Side-chain edits in a nanobody against a salmonid pyrin domain-containing protein

The target was a pyrin domain-containing protein from Salmoninae, possibly a single domain of it, with the sequence: MIIVVFHCLDVSRSYNAWIGILRRLLATLEELVTDELKMFQWFLNQNVLEGFSSIPSSRLENADRQDTVDKMVETYGPEGAVKISLEILRKMDQNNLAENLIICP

The starting nanobody (VHH), numbered sequentially along its chain, was: QVQLQESGGGLEQAGDSLRLSCAASGLTDNFLYAGWFRQAPGKEREFVAYINLILGRTYYTNSVKGRFTISRDNAKNTVYLQMNSLKPEDTAVYYCARAGGGGSLSTVEGYDYWGQGTQVTVSS

Folding the sequences together gives this model.
Amino acid sequence: MIIVVFHCLDVSRSYNAWIGILRRLLATLEELVTDELKMFQWFLNQNVLEGFSSIPSSRLENADRQDTVDKMVETYGPEGAVKISLEILRKMDQNNLAENLIICP
Amino acid sequence: QVQLQESGGGLEQAGDSLRLSCAASGLTDNFLYAGWFRQAPGKEREFVAYINLILGRTYYTNSVKGRFTISRDNAKNTVYLQMNSLKPEDTAVYYCARAGGGGSLSTVEGYDYWGQGTQVTVSS
């Protein structure tokens, strides 16, 4: 967690980096095919992620990739959304996507 | 210091249209969400609509769906509320607000900055 947050925020100390974070999250979820997106959303609904509350299934029903990013940022804030996304991607064995998300713009 | 200024309020007749504007100044690039709320006399401030300023996703309270449209012009740091098919029940002071996320965007408590409000009055 500390390494992920520190790496993603190294070059961005201002709120302008939040726009960049949101765009990186969307680009990452756009690499997931439909079944992978559903698995990602399933992890968001599960209360198995340390330090993060779950997002109820009703708030993710029929959510596309943009909706999913929006719900994460709404629930956890921009930085929290990155942290939970990395945790989920690694649980899904999407390590290349997790690596790409760490490399912030 | 972020400052939000609503404009465009006025007196309209039922069935008319009106567009509200909310211009933001100061360090405005730091907010991901904008919202509109309204407060009728003797009532609590209630949620009308919000927009994700980057993704463009919009959300509305049920009583305004199909009649009101929230939009943004990021180049002007301005958010709009287009109000069509106005009803007397829409009479209120309308407030715009900004938030960074991590709270409930359909509640007053979810927003960090507020405008001064603009009066909308709809007569029968």

All structures and all effects on binding described here were computed, and none was measured in an experiment.

(1) The first mutant combined N30→S in CDR1 with R57→K in CDR2. Neither old residue had identifiable partners, because the starting nanobody could not be placed reliably on the target. The pair was expected to make little difference to binding, and the starting design remained the running best. Shortening one polar side chain and exchanging one positive charge for another left the placement as uncertain as before.

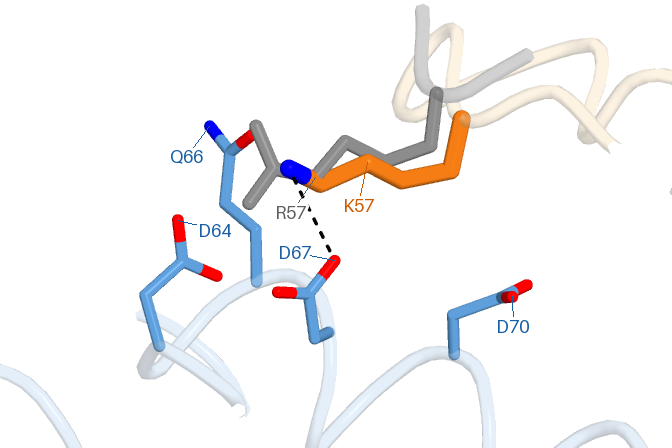
The binder edit R57→K is shown with target D64, Q66, D67 and D70, with the old side chain in gray, the new one in orange and target residues in blue. In every panel, a dashed line is a polar contact in that particular model; only those that persist from model to model count as bonds in the text.

(2) N52→H replaced a small CDR2 amide, whose contacts were unknown, with an imidazole ring. This edit was expected to hurt binding and was dropped. Histidine can still form hydrogen bonds but needs more room, although without a dependable model of the complex its size could not be confirmed as the cause.

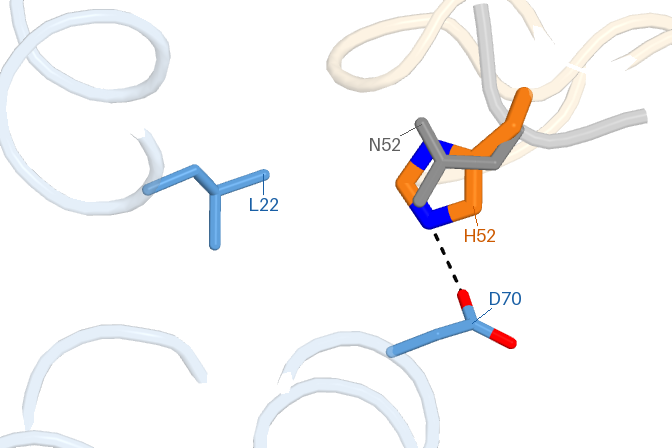
The binder edit N52→H is shown with target L22 and D70.

(3) N30→V made a CDR1 position hydrophobic, while L55→Q made a CDR2 position polar. No partners could be assigned to either original residue. Together the edits were expected to hurt, and neither was kept. The mutant also lacked a settled position, so contacts offered no explanation.

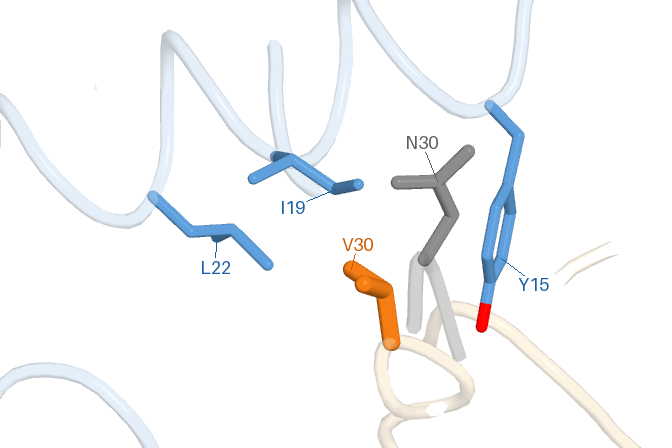
The binder edit N30→V is shown with target Y15, I19 and L22, with the old binder laid onto the new pose.

(4) Y33→M removed an aromatic ring from CDR1, and G102→Y introduced one in CDR3, again at positions with no established contacts. The combination was expected to hurt, leaving the running best unchanged. Docking stayed uncertain. Replacing glycine restricts the shapes a loop can adopt, but that effect could not be separated from the change at position 33.

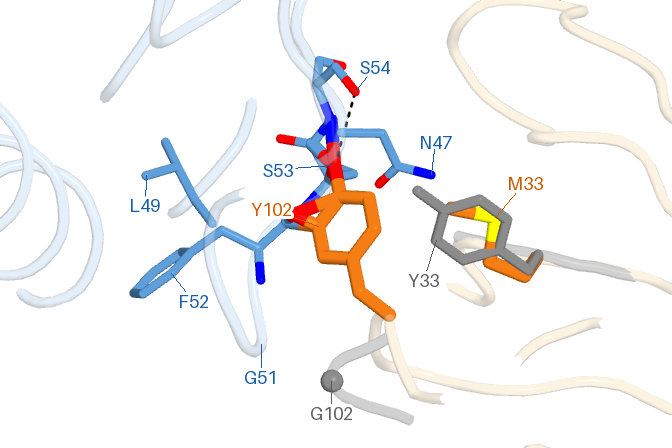
The binder edits G102→Y and Y33→M are shown with target N47, L49 and G51 to S54, with the old binder laid onto the new pose.

(5) L32→V in CDR1 and Y50→I in CDR2 put smaller, β-branched side chains in place of residues whose partners were unresolved. Binding was expected to stay about the same, and the edits were not carried forward. Because the complex remained poorly defined, this result said little about what either position tolerated.

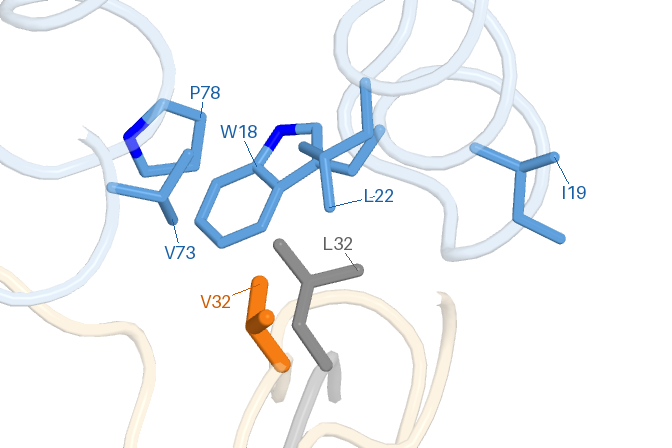
The binder edit L32→V is shown with target W18, I19, L22, V73 and P78.

(6) Both edits of the next mutant lay in CDR2, where the original contacts were still undetermined: Y50→S removed a ring and R57→E reversed a charge. They were expected to hurt and were set aside. No trustworthy arrangement emerged to show whether the lost bulk or the new negative charge mattered more.

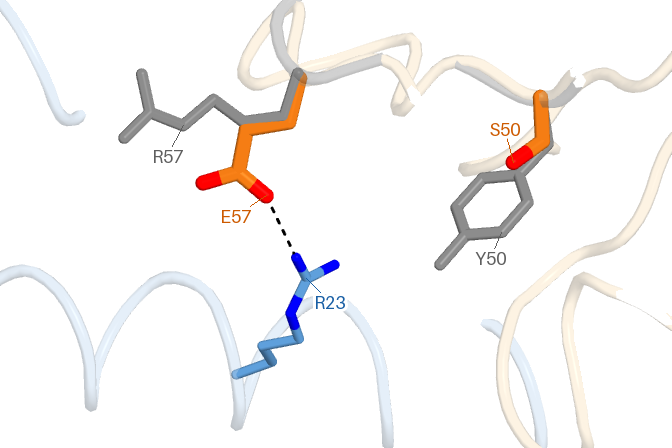
The binder edits R57→E and Y50→S are shown with target R23, with the old binder laid onto the new pose.

(7) L55→Q was paired with R57→A, taking a hydrophobic side chain and a positive charge out of CDR2, neither with known partners. This mutant was expected to hurt binding, so the starting design stood. Its placement was unreliable too. Both mutants carrying Q55 had now fared poorly, which hinted at a preference for leucine, though each included a second edit.

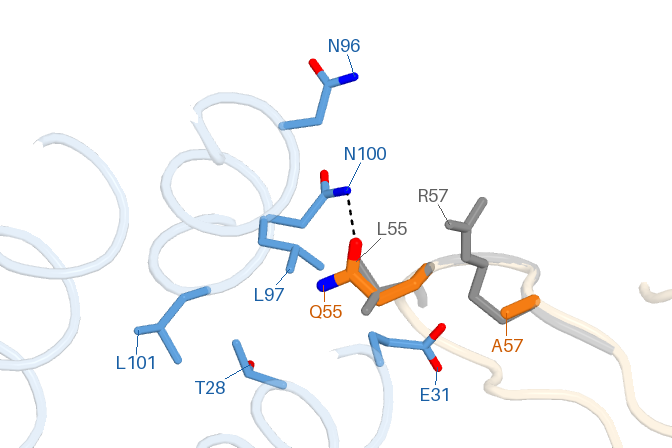
The binder edits L55→Q and R57→A are shown with target T28, E31, N96, L97, N100 and L101, with the old binder laid onto the new pose.

(8) N52→V removed the hydrogen-bonding amide from CDR2, and G100→S added a small polar side chain to CDR3. What the old residues touched was unknown. The two edits were expected to hurt and were discarded. With the nanobody still not convincingly docked, the cause remained open.

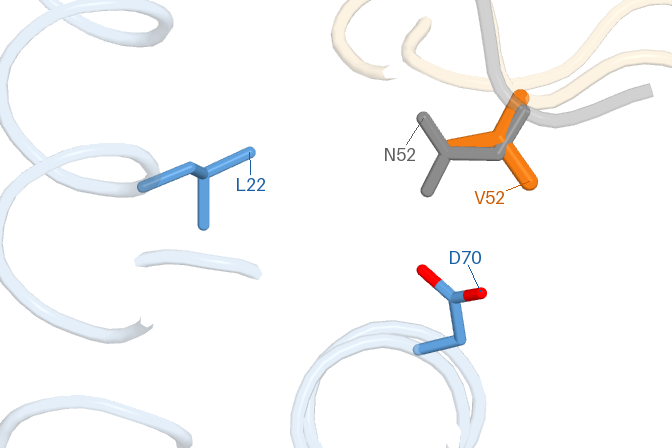
The binder edit N52→V is shown with target L22 and D70.

(9) Neighboring CDR1 residues, both without defined contacts, were changed together: L32→I moved a branch closer to the backbone, and Y33→F removed a hydroxyl. The pair was expected to help greatly and became the running best. The nanobody now took up a well-defined position on a largely helical face of the target. Binder I32 nestled among target W18, L22, V73 and P78, and binder F33 rested against target V73. Isoleucine plausibly suited the shape of this hydrophobic patch, and phenylalanine may have spared the cost of burying a hydroxyl, but neither edit could be credited alone.

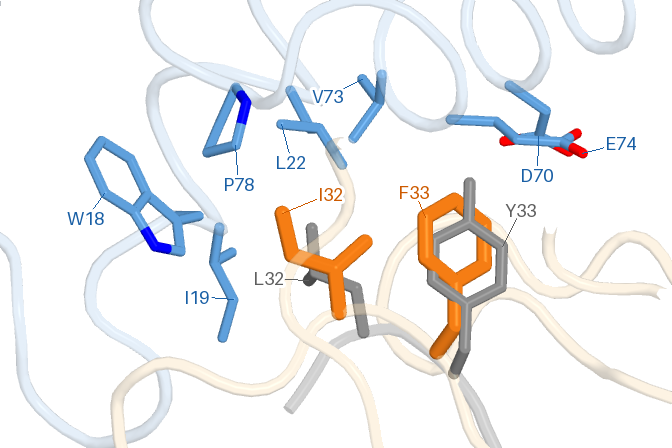
The binder edits L32→I and Y33→F are shown with target W18, I19, L22, D70, V73, E74 and P78.

(10) G100→R placed a long, charged side chain at a CDR3 position that had only grazed target P78. The edit was expected to hurt and was not retained. Arginine made no more of that contact than glycine had. Elsewhere, the backbone hydrogen bonds from binder D29 to target A17 and from binder F31 to target N16 disappeared, as did the contact of binder I54 with target N16. The arginine may have disturbed the seating of the neighboring loops while supplying nothing in return.

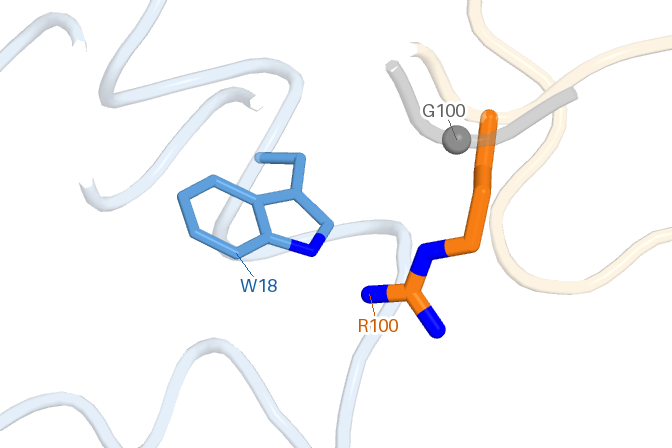
The binder edit G100→R is shown with target W18.

(11) I32→L restored the original CDR1 residue, alongside G103→S in CDR3. Binder I32 had touched target W18, L22, V73 and P78, and binder G103 had shared a backbone hydrogen bond with target E74. The mutant was expected to hurt severely, and I32 and G103 were kept. Serine preserved the bond to E74, but leucine no longer reached V73. The CDR1 bonds to target N16 and A17 were lost, along with the contact between binder I54 and target N16. This suggested that isoleucine fitted the patch better, although a contribution from the serine could not be excluded.

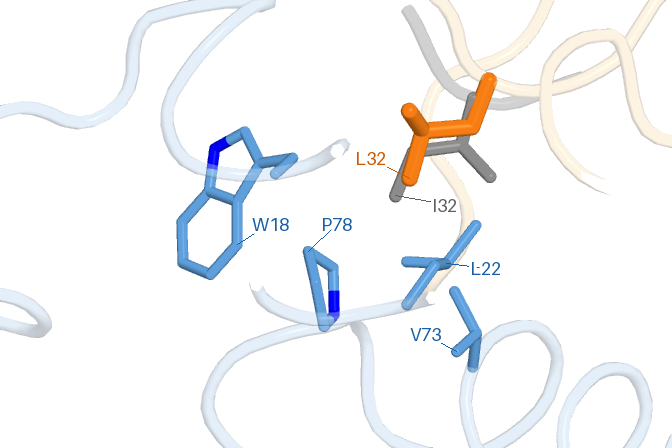
The binder edit I32→L is shown with target W18, L22, V73 and P78.

(12) N52→Y in CDR2 and G103→R in CDR3 enlarged two interface residues. Binder N52 had lain against target D70 and hydrogen-bonded to it, while the backbone of binder G103 had bonded to that of target E74. A large loss followed: the pair was expected to hurt badly and was rejected. The nanobody no longer had a reliable position at all. Crowding close to the target helix was a likely cause, though either edit could have produced it. Histidine, valine and tyrosine at position 52 had all appeared in poorer mutants, consistent with a need for a compact polar residue.

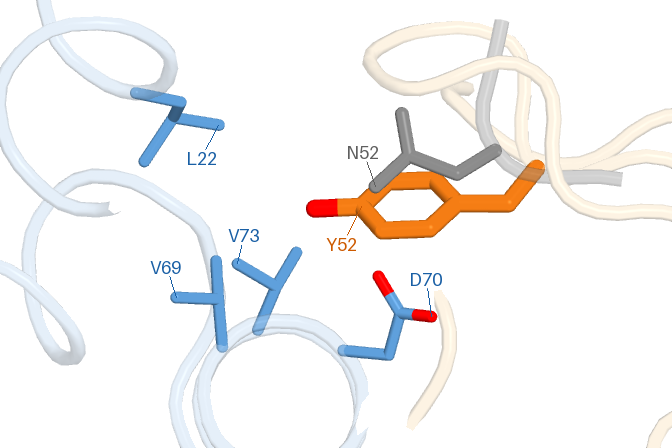
The binder edit N52→Y is shown with target L22, V69, D70 and V73.

(13) T28→N altered a CDR1 residue that had only brushed target N16. It was expected to hurt, and threonine stayed. The asparagine made a glancing contact with target Y15, while binder D29 and F31 lost their bonds to target A17 and N16, and binder I54 lost touch with target N16. Since position 28 contributed so little directly, threonine may have mattered mainly for the shape of the adjoining backbone.

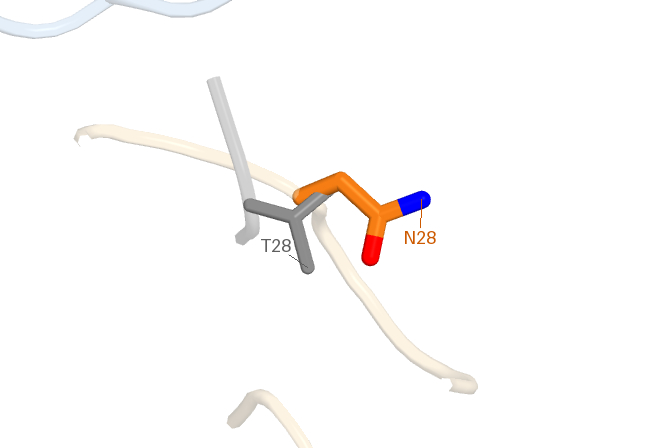
The binder edit T28→N is shown with no target residue close enough to be drawn.

(14) Y50→F removed the CDR2 hydroxyl that hydrogen-bonded to target E74, and G101→A added a methyl group where CDR3 had skimmed target V73, E74 and G77. These small edits were expected to hurt greatly and were not adopted. Binder F50 had no persistent contact with the target. Binder A101 pressed against target P78, and the adjacent binder G102 lost its backbone bond to target V73. The methyl may have pushed the loop off the end of the helix, but its effect was not separated from that of the missing hydroxyl.

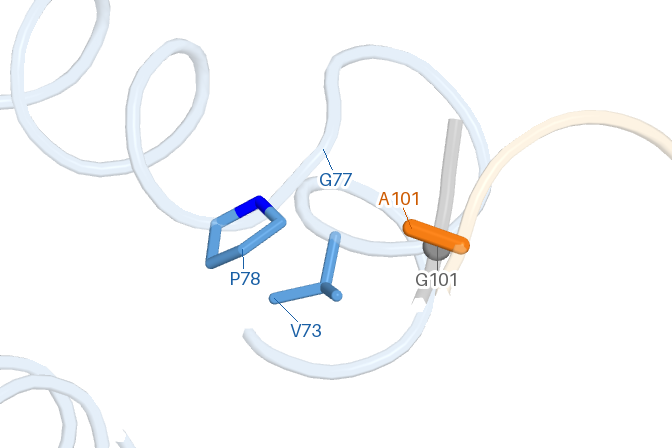
The binder edit G101→A is shown with target V73, G77 and P78.

(15) N30→S was next made alone, at a CDR1 position in light contact with target N16, A17 and W18. The shorter side chain was expected to hurt, so the running best did not change. Serine kept no lasting contact, the flanking binder residues D29 and F31 lost their backbone bonds to the target, and binder Y50 lost its bond to target E74. In this setting, asparagine may have helped to hold CDR1 against the target loop.

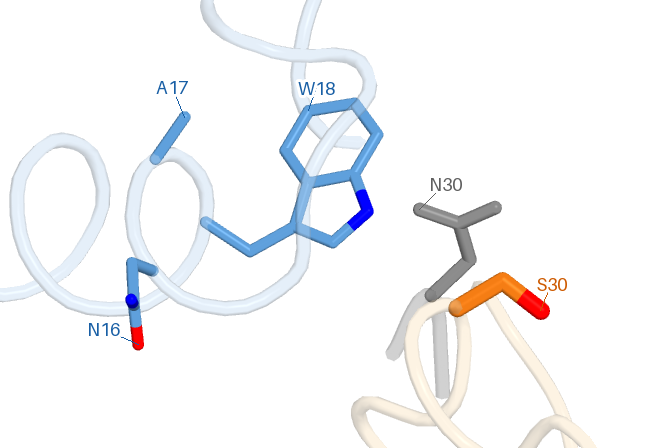
The binder edit N30→S is shown with target N16, A17 and W18.

(16) N30→S and R57→K were combined again, now in the presence of I32 and F33. Binder N30 had lightly touched target N16, A17 and W18. Binder R57 had formed salt bridges with target D64 and D67, leaned on target Q66 and made a backbone hydrogen bond with it. The pair was expected to help, and both edits entered the running best. Binder S30 grazed target N16 and W18, while K57 kept both salt bridges and lay against target Q66 and D67, without the hydrogen bond. Binder F33 gained contact with target D70, and the bond from binder Y50 to target E74 was lost, apparently at a tolerable cost. Because S30 alone had hurt, the lysine was the likely source of the gain, perhaps by fitting more closely to the acidic patch. The same pair had made little difference in the first mutant, so its benefit seemed to depend on the edits at positions 32 and 33.

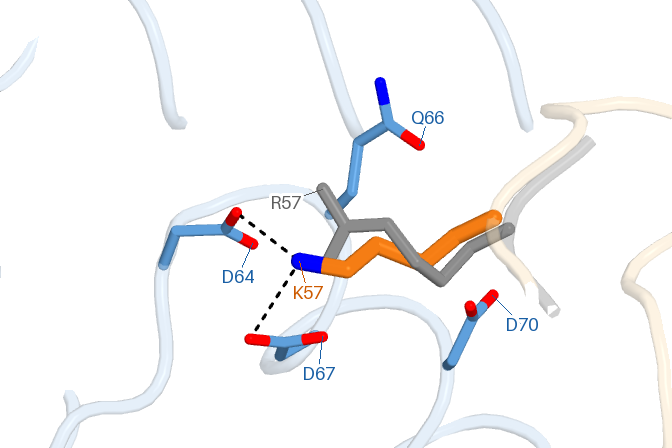
The binder edit R57→K is shown with target D64, Q66, D67 and D70.

(17) S104→P changed a CDR3 residue that made only marginal contact with target E74. Proline was expected to help and was carried into the running best. Its contact with E74 was equally marginal, so the contacts did not explain the gain. By restricting the backbone after a run of glycines, it may have held the loop nearer its bound shape.

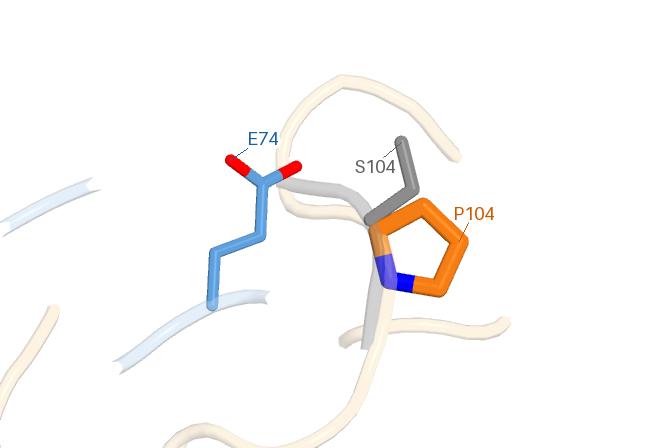
The binder edit S104→P is shown with target E74.

(18) T28→N in CDR1 and G100→R in CDR3 were made together. Binder T28 by then had no regular partner, and binder G100 only brushed target P78. As each had been separately, they were expected to hurt, and neither was kept. The new side chains gained no contacts, the CDR1 backbone bonds to target N16 and A17 were lost, and binder I32 parted from target W18. The effect again appeared to be indirect, through the seating of CDR1.

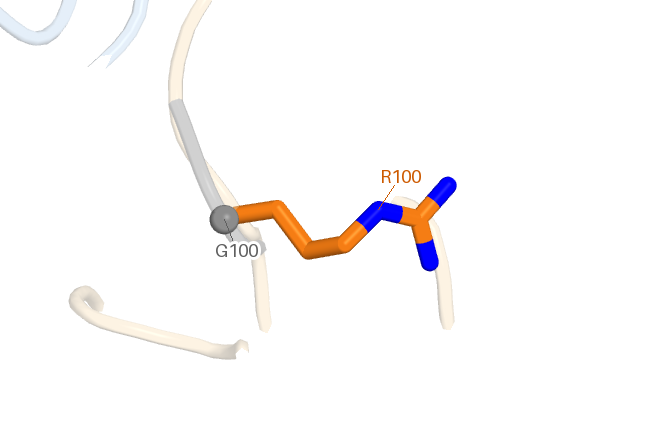
The binder edit G100→R is shown with no target residue close enough to be drawn.

(19) L105→I exchanged isomers at a CDR3 position that lay against target E74 and made a backbone hydrogen bond to it. The edit was expected to hurt severely, and leucine was retained. Isoleucine still touched E74 but lost the bond. Binder L55 gained a backbone bond to target Q66, whereas the CDR1 bonds to target N16 and A17 and the contact of binder F33 with target D70 all disappeared. Branching next to the backbone may have distorted CDR3 enough to shift the whole nanobody.

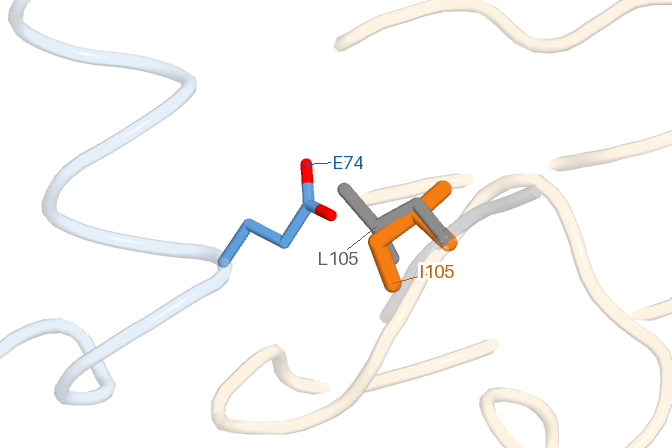
The binder edit L105→I is shown with target E74.

The best design overall was mutant 17, which carried N30→S, L32→I, Y33→F, R57→K and S104→P. It had a confidently modelled interface and was predicted to bind far better than the starting nanobody. Its sequence was: QVQLQESGGGLEQAGDSLRLSCAASGLTDSFIFAGWFRQAPGKEREFVAYINLILGKTYYTNSVKGRFTISRDNAKNTVYLQMNSLKPEDTAVYYCARAGGGGPLSTVEGYDYWGQGTQVTVSS

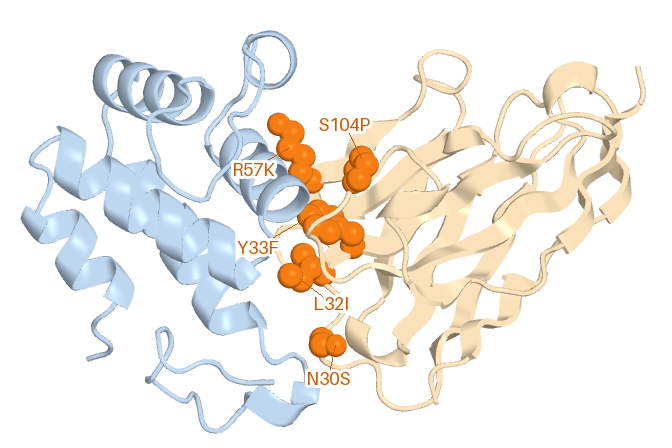
The whole final complex is shown with the target in pale blue, the binder in pale orange and the side chains that differ from the start as orange spheres.

The predictions favored a binder that covered the target's hydrophobic helical face with closely fitting nonpolar side chains. Binder I32 met target W18, L22, V73 and P78, with binder F33 beside it on target D70 and V73. Binder I54 covered target N16, W18, I19 and L22, and binder L55 covered target L22, R23, L26 and V69. The acidic residues alongside were best served by a positive charge and hydrogen-bond donors: binder K57 for target D64 and D67, a compact N52 for target D70, and Y59 for target D67 and D70.

Backbone hydrogen bonds secured the edges of the modelled site. Binder D29 and F31 held target A17 and N16, while binder G102, G103 and L105 gripped the helix end at target V73 and E74. The predictions therefore favored keeping T28 and the glycines at positions 100 to 103, with proline at 104 and leucine at 105. They argued against bulk at position 52 or in the glycine run, against S30 without K57 and, less firmly, against leucine at 32, a polar residue at 55 or loss of the positive charge at 57. Above all, they disfavored edits that unseated the backbone bonds, which even an exchange of leucine for its isomer could do.